# Side-chain changes in a minibinder against a phage head-tail adaptor

The target was a phage head-tail adaptor from Paracoccaceae, a type of protein that helps join a phage's capsid to its tail. The site comprised a face of β-strands with an adjoining helix and loop, and mixed hydrophobic side chains with polar and acidic ones.

Target sequence: MIKADFYKPTITKGDYQEDILSWAHQFSSGVKTKTVTFKDILAAQQSVSDVSLLVYCRKNPNTMAIESNWQVELAGDRYEVNGIDANPSNRAEIILYCERVTP

Starting binder, 80 residues: HNNVRNYTIEELEDQLETLEQFYSFYARQLREYQNQLAAAPPGDKKRRAELRAKVARSRRKAALFFFAIEIIRAVLAEKQ

Computed backbone of the complex, before any changes:
């Protein structure tokens, strides 16, 4: 189990009425992960994110609120939630399909 | 020069299982978006454009994981 921090995208208005994207911390949870590092598999042929991550969370009111395009921070890296399986074989868990955010 | 050739069979099998889970998810997502696009009213151009973009992205993701799966399977076959 590792500590993960979950962030919701929030749009606010700047001084000139422009949209400003910010990340609002929602909760922390212990999670289990499984990692795919495409760099090891595809060598230098891919220009997309080289890390994809399955995140296993306990099902509770906090984790059930997670949506696509939230971000999760764990082990010093930030990942975008691209998909959610709320009904996996283990009904006590949800599975998040995540990809590392590139600068 | 794939670094996965240095993985153990156990590590390769763990990677394959994870890749297959990602592939299954994006393949299902692709099918769901294709169904939504087929059901969308022809006059709703904004929604249809959004769905086409989602279809294209899901297709690219599924293809990426499928390609990675094929590489891992080939390396496993060489070690066995």
């Amino acid at each position: 189990m590792i500590k993960a921090d979950f962030y919701k995208p929030t749009i606010t208005k700047g001084d000139y009425q422009e949209d400003i994207l910010s990340w609002a911390h929602q909760f922390s949870s212990g999670v289990k992960t499984k990692t795919v590092t495409f760099k090891d598999i595809l060598a230098a042929q891919q220009s997309v994110s080289d890390v994809s991550l399955l995140v296993y969370c306990r099902k509770n009111p906090n984790t059930m609120a997670i949506e696509s395009n939230w971000q999760v921070e764990l082990a010093g890296d930030r990942y975008e939630v691209n998909g959610i399986d709320a009904n996996p074989s283990n009904r006590a868990e949800i599975i998040l399909y995540c990809e590392r955010v590139t600068p | 020069h794939n670094n996965v050739r240095n993985y153990t069979i156990e590590e390769l099998e763990d990677q394959l299982e994870t890749l297959e889970q990602f592939y299954s998810f994006y393949a299902r997502q692709l099918r769901e978006y294709q169904n939504q696009l087929a059901a969308a009213p022809p006059g709703d151009k904004k929604r249809r454009a959004e769905l086409r973009a989602k279809v294209a992205r899901s297709r690219r993701k599924a293809a990426l994981f499928f390609f990675a799966i094929e590489i891992i399977r080939a390396v496993l076959a060489e070690k066995q």

The binder's first helix lay across the target strands, while its second helix and N-terminal loop met the target helix around Phe38, Asp40 and Ile41. Each step altered the best design so far, called the template. All structures and binding outcomes were computed, not measured.

## 1. L19Q and F22Y

Together, L19Q and F22Y were predicted to hurt binding severely. In the first helix, Leu19 had rested against target Val36 and Ile41, whereas Gln19 only grazed the target. Tyr22 kept the strand contacts of Phe22 and added hydrogen bonds to the backbone of target Leu53 and Cys98, but the binder's loop lost its bonds to target Asp40. Neither change could be blamed alone.

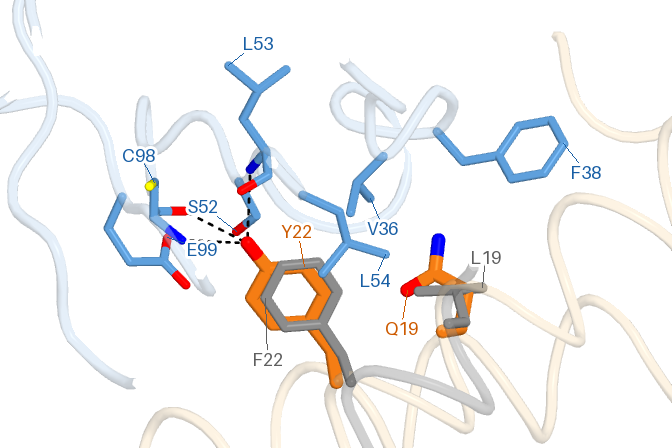
F22Y and L19Q near target Val36, Phe38, Leu53 and Cys98, with old side chains gray, new ones orange and target residues blue. Throughout, dashed lines are the polar contacts of just the one model drawn; the text counts only contacts that most of the models share.

## 2. Y7N and F25Q

With Y7N and F25Q, the modelled grip on the target was far looser than before. Tyr7, in the loop, had hydrogen-bonded to target Asp40, and Phe25, in the first helix, had covered target Gly83 and Tyr97. The variant could not be placed reliably, suggesting that at least one ring mattered.

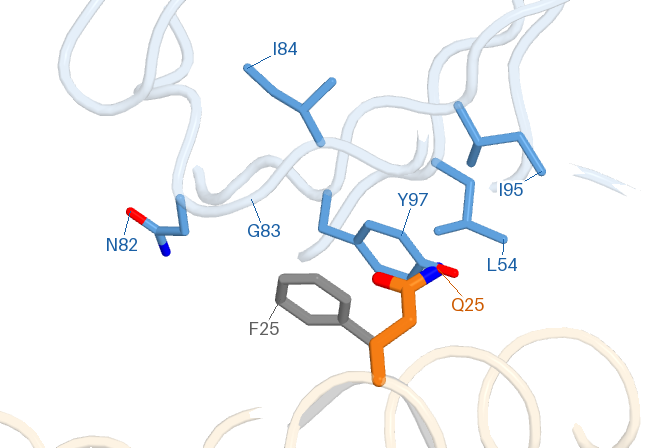
F25Q, laid onto the template's pose, near target Gly83 and Tyr97.

## 3. K54R

The predicted affinity with K54R roughly equalled that of the template, which was retained. Neither lysine nor arginine made lasting contact with the target from this second-helix position.

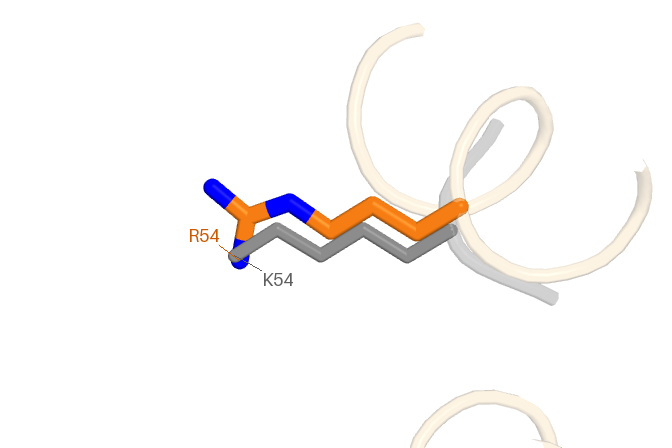
K54R, with no target residue close enough to draw.

## 4. L19V and F25Y

The L19V and F25Y changes hurt predicted binding. The shorter Val19 still reached target Val36 but no longer Ile41. Tyr25 preserved the ring's packing and added a hydrogen bond to the backbone of target Ile84, yet that bond did not make the pair favorable.

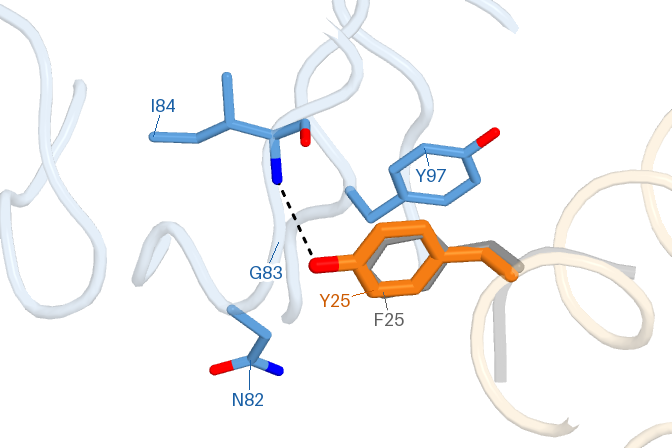
F25Y beside target Gly83, Ile84 and Tyr97.

## 5. F22Y and F25Y

The variant carrying F22Y and F25Y had a much looser computed grip. Both phenylalanines had lain on the strands around target Tyr97, and with two tyrosines no dependable binding mode emerged. Hydroxyl groups need room and are costly to bury, which may explain the loss.

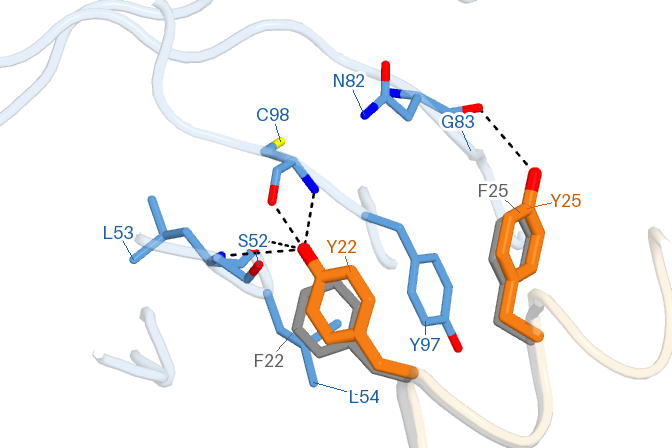
F22Y and F25Y with target Leu54, Gly83 and Tyr97.

## 6. F65S

The affinity predicted for F65S trailed that of the template by a wide margin. Phe65, in the second helix, had packed against target Phe38 and Ser52, whereas serine merely brushed Phe38. So small a side chain probably left a gap.

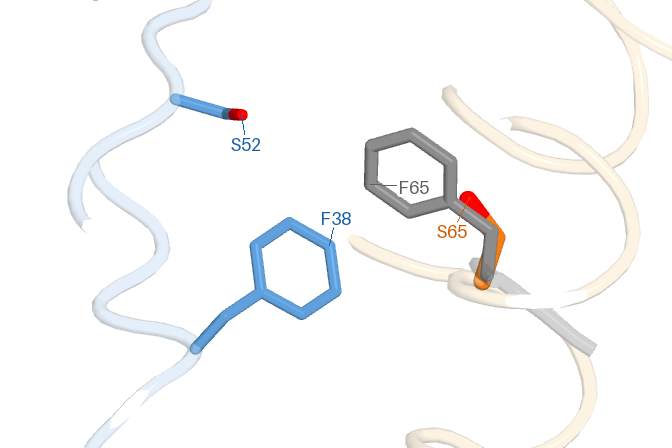
F65S beside target Phe38 and Ser52.

## 7. V4H

The V4H change was predicted to hurt binding. Val4 had nestled against target Asp40 and Ile41, its backbone hydrogen-bonded to that of Asp40. Histidine lay against target Phe38 instead, and binder Tyr7 also lost its bond to Asp40, suggesting that the larger residue unseated the loop.

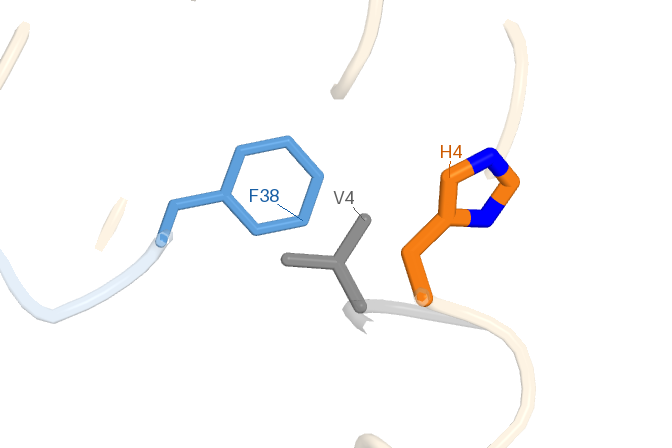
V4H near target Phe38, with the old binder laid onto the new pose.

## 8. N3S

The N3S variant's modelled grip was about as tight as before, and the change was not kept. Asparagine and serine alike only skimmed target Asp40 from the loop.

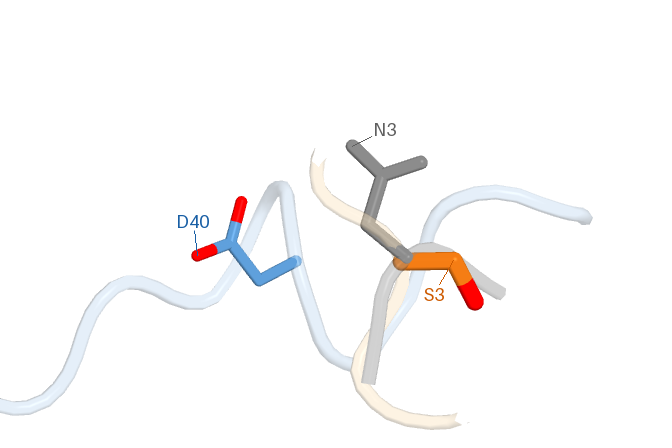
N3S near target Asp40.

## 9. V4R and Y26F

The expected affinity with V4R and Y26F fell below the template's. Arg4 held no stable contact, and the loop again let go of target Asp40. In the first helix, Phe26 touched target Asn82 but lacked the hydroxyl through which Tyr26 had bonded to target Asn82 and Glu99. Either loss could have contributed.

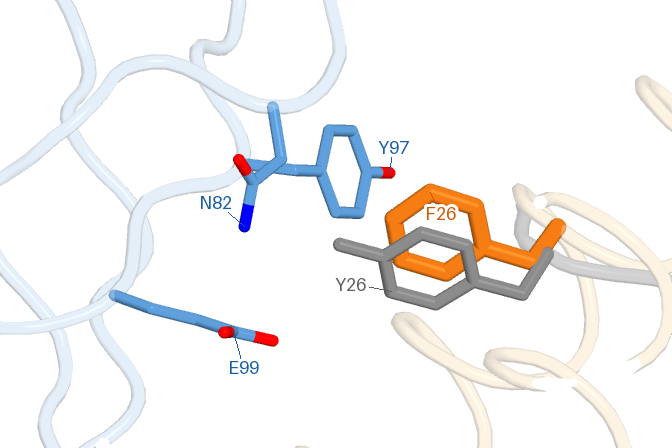
Y26F with target Asn82, Tyr97 and Glu99.

## 10. L19T and F67K

The L19T and F67K changes helped predicted binding. Thr19 gave up leucine's packing and scarcely reached target Val36, while Lys67, in the second helix, leaned on target Leu42 as phenylalanine had. Elsewhere, binder Gln15 gained a hydrogen bond to the backbone of target Thr37, and binder Phe65 reached Val36. The helices may have settled more favorably, though neither change could be credited alone. This variant became the template.

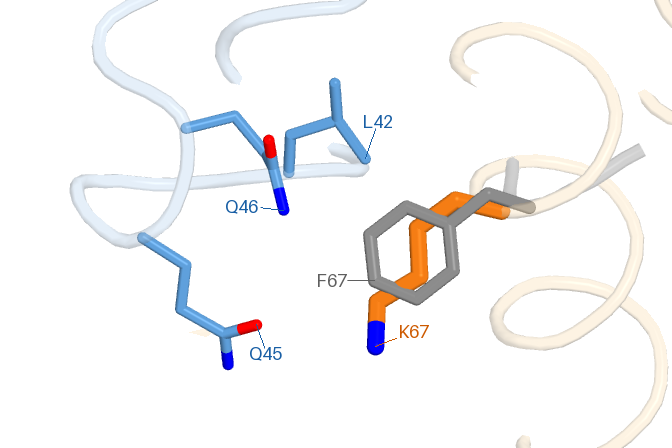
F67K near target Leu42, Gln45 and Gln46.

## 11. F25Y

With F25Y alone, the computed grip was looser than the new template's. Tyr25 stayed on target Gly83 and Tyr97 and bonded to the backbone of target Asn82, but salt bridges to target Lys34 and Asp50 disappeared, as did the new Gln15 bond. Accommodating the hydroxyl apparently cost contacts elsewhere.

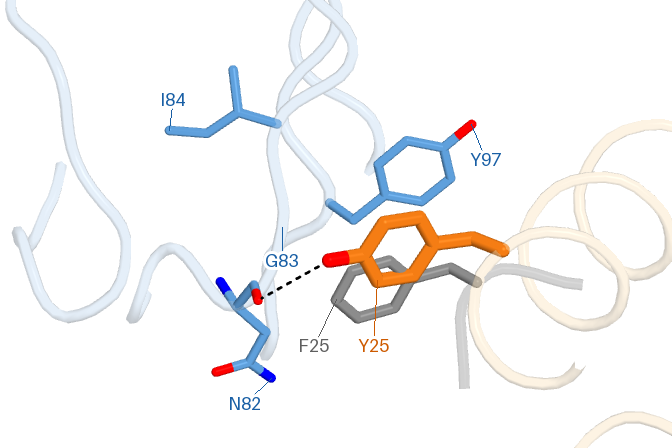
F25Y beside target Asn82, Gly83 and Tyr97.

## 12. K67D and I72R

The predicted affinity conferred by K67D and I72R trailed that of the template. Asp67 lost contact with target Leu42, and Arg72, further along the second helix, traded isoleucine's packing against target Ile41 for a salt bridge with target Asp40. The binder shifted and its loop lost its bonds to Asp40, perhaps through competition with the arginine.

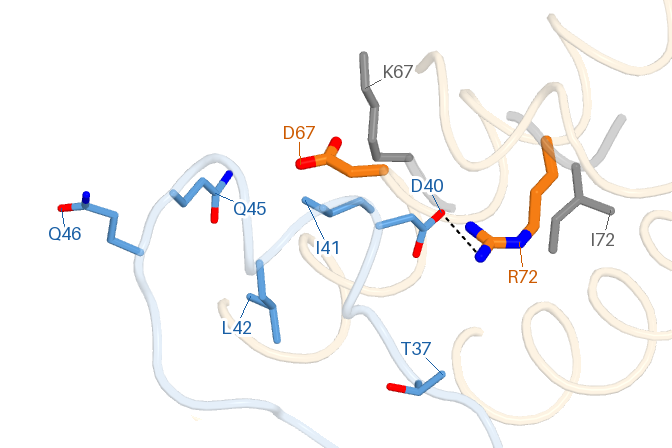
I72R and K67D near target Asp40, Ile41 and Leu42.

## 13. F22Y and K67E

Combining F22Y with K67E hurt modelled binding greatly. Glu67 still lay against target Leu42, and Tyr22 again bonded to the backbone of target Leu53 and Cys98, while bonds to target Thr37 and Asp50 were lost. Every variant containing Tyr22 had fared far worse, which implicated the hydroxyl, although it was never tested alone.

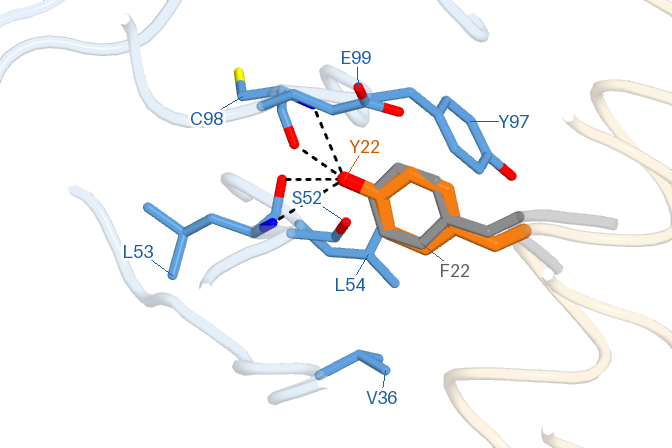
F22Y among target Leu53, Leu54, Tyr97 and Cys98.

## 14. K61H

The K61H variant's predicted grip was looser than before. From the second helix, Lys61 had formed salt bridges with target Asp50 and Glu99. Histidine, shorter and mostly uncharged, simply rested against Glu99, so this acidic patch seemed to favor a long, positive side chain.

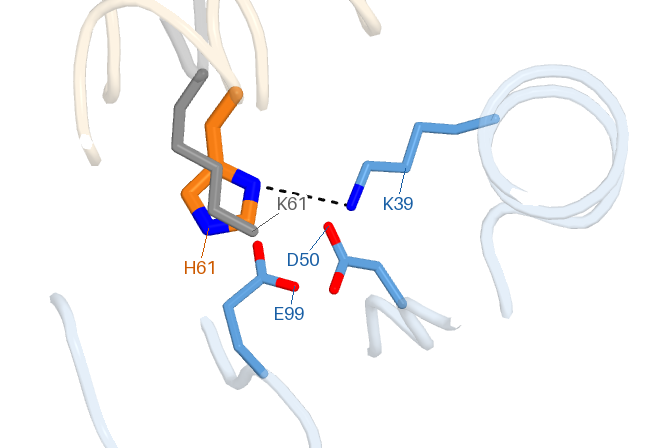
K61H near target Asp50 and Glu99.

## 15. F65H

The computed affinity with F65H far exceeded that of the template. His65 lost phenylalanine's contact with target Val36 but stayed against target Phe38 and hydrogen-bonded to target Ser52. Binder Arg57 and Arg60 gained salt bridges with target Glu80 and Asp50, respectively. Unlike serine, histidine probably offered both a ring to fill the space and a polar group within reach of Ser52. The change was carried into the template.

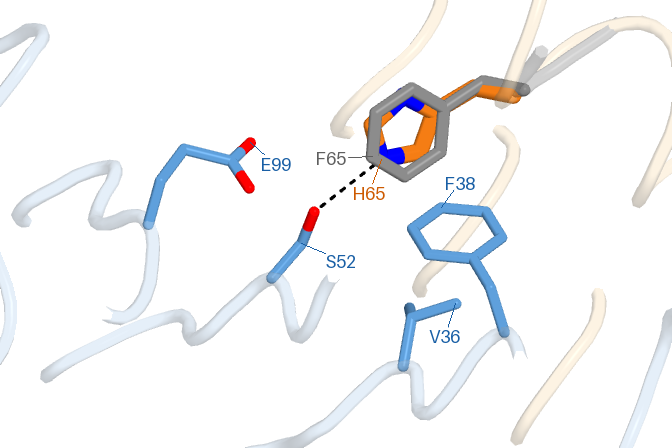
F65H with target Val36, Phe38 and Ser52.

## 16. F22K

The F22K change was predicted to hurt binding badly. Phe22 had sat among target Ser52, Leu53, Leu54 and Tyr97, and the lysine variant's position was uncertain. Replacing a ring with a charge presumably suited this largely nonpolar patch poorly.

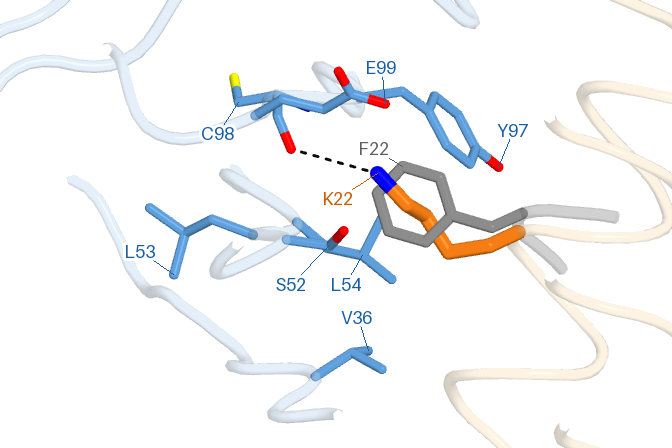
F22K among target Ser52, Leu53, Leu54 and Tyr97.

## 17. Q21N and F22K

With Q21N and F22K, the expected grip was far looser than the template's. Gln21, in the first helix, had touched target Leu54 and hydrogen-bonded to target Tyr97. Again no reliable complex emerged, and because F22K alone had done as much, the effect of Q21N remained unknown.

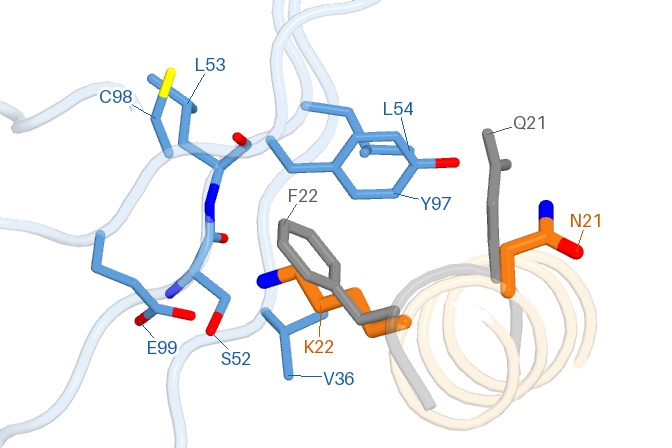
F22K and Q21N, laid onto the template's pose, near target Leu54 and Tyr97.

## 18. R57K

The affinity predicted for R57K about matched that of the template, which stayed unchanged. Lysine preserved arginine's salt bridge from the second helix to target Glu80, so either positive residue appeared to serve.

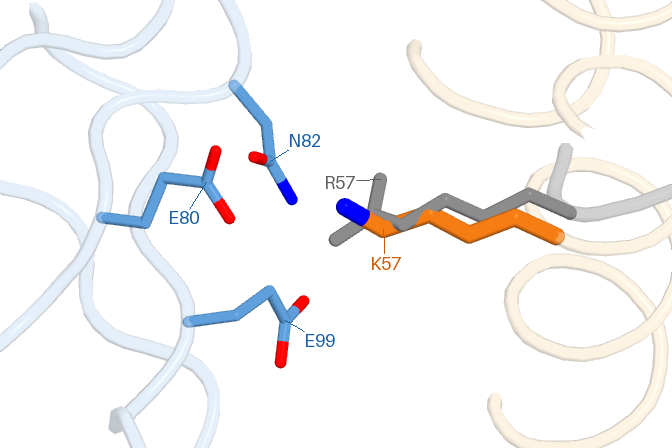
R57K near target Glu80, Asn82 and Glu99.

## The best design and what the predictions favored

The best design came from step 15 and carried L19T, F67K and F65H. Its interface was modelled with confidence, and its predicted binding was far better than that of the starting design.

Final sequence: HNNVRNYTIEELEDQLETTEQFYSFYARQLREYQNQLAAAPPGDKKRRAELRAKVARSRRKAALHFKAIEIIRAVLAEKQ

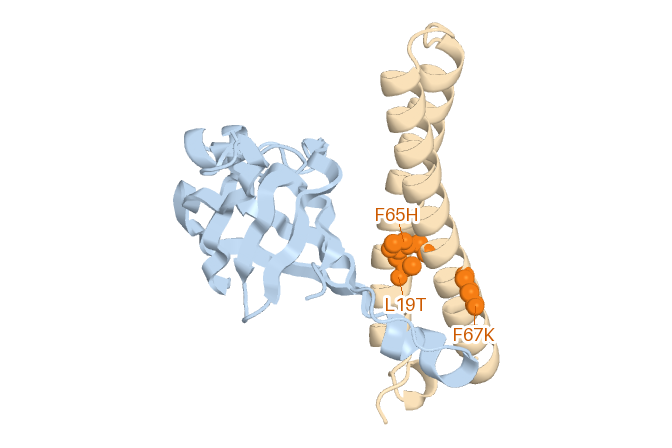
The final complex, with the target pale blue, the binder pale orange and side chains that differ from the start as orange spheres.

On the target strands, the predictions favored phenylalanine at binder positions 22 and 25, flanked by hydrogen bonds from Gln21 and Tyr26. Position 65 did best with histidine, a polar ring that met both target Phe38 and Ser52. Target Asp50, Glu80 and Glu99 were matched by long, positive side chains at binder positions 57, 60 and 61.

At the target helix, the favored designs kept binder Val4 and Tyr7 bonded to target Asp40, and binder Ile72 against target Ile41. Binder Thr19 and Lys67 were favored as a pair, while conservative changes at positions 3 and 54 mattered little.

The predictions argued against lysine at binder position 22, serine at 65, histidine at 61 and larger polar residues at 4. Variants with an acidic residue at 67 also lost ground, though always alongside another change. Tyrosine at 22 or 25 offered the broadest lesson: an added hydrogen bond could accompany weaker predicted binding, so each new contact had to be weighed against those lost across the interface.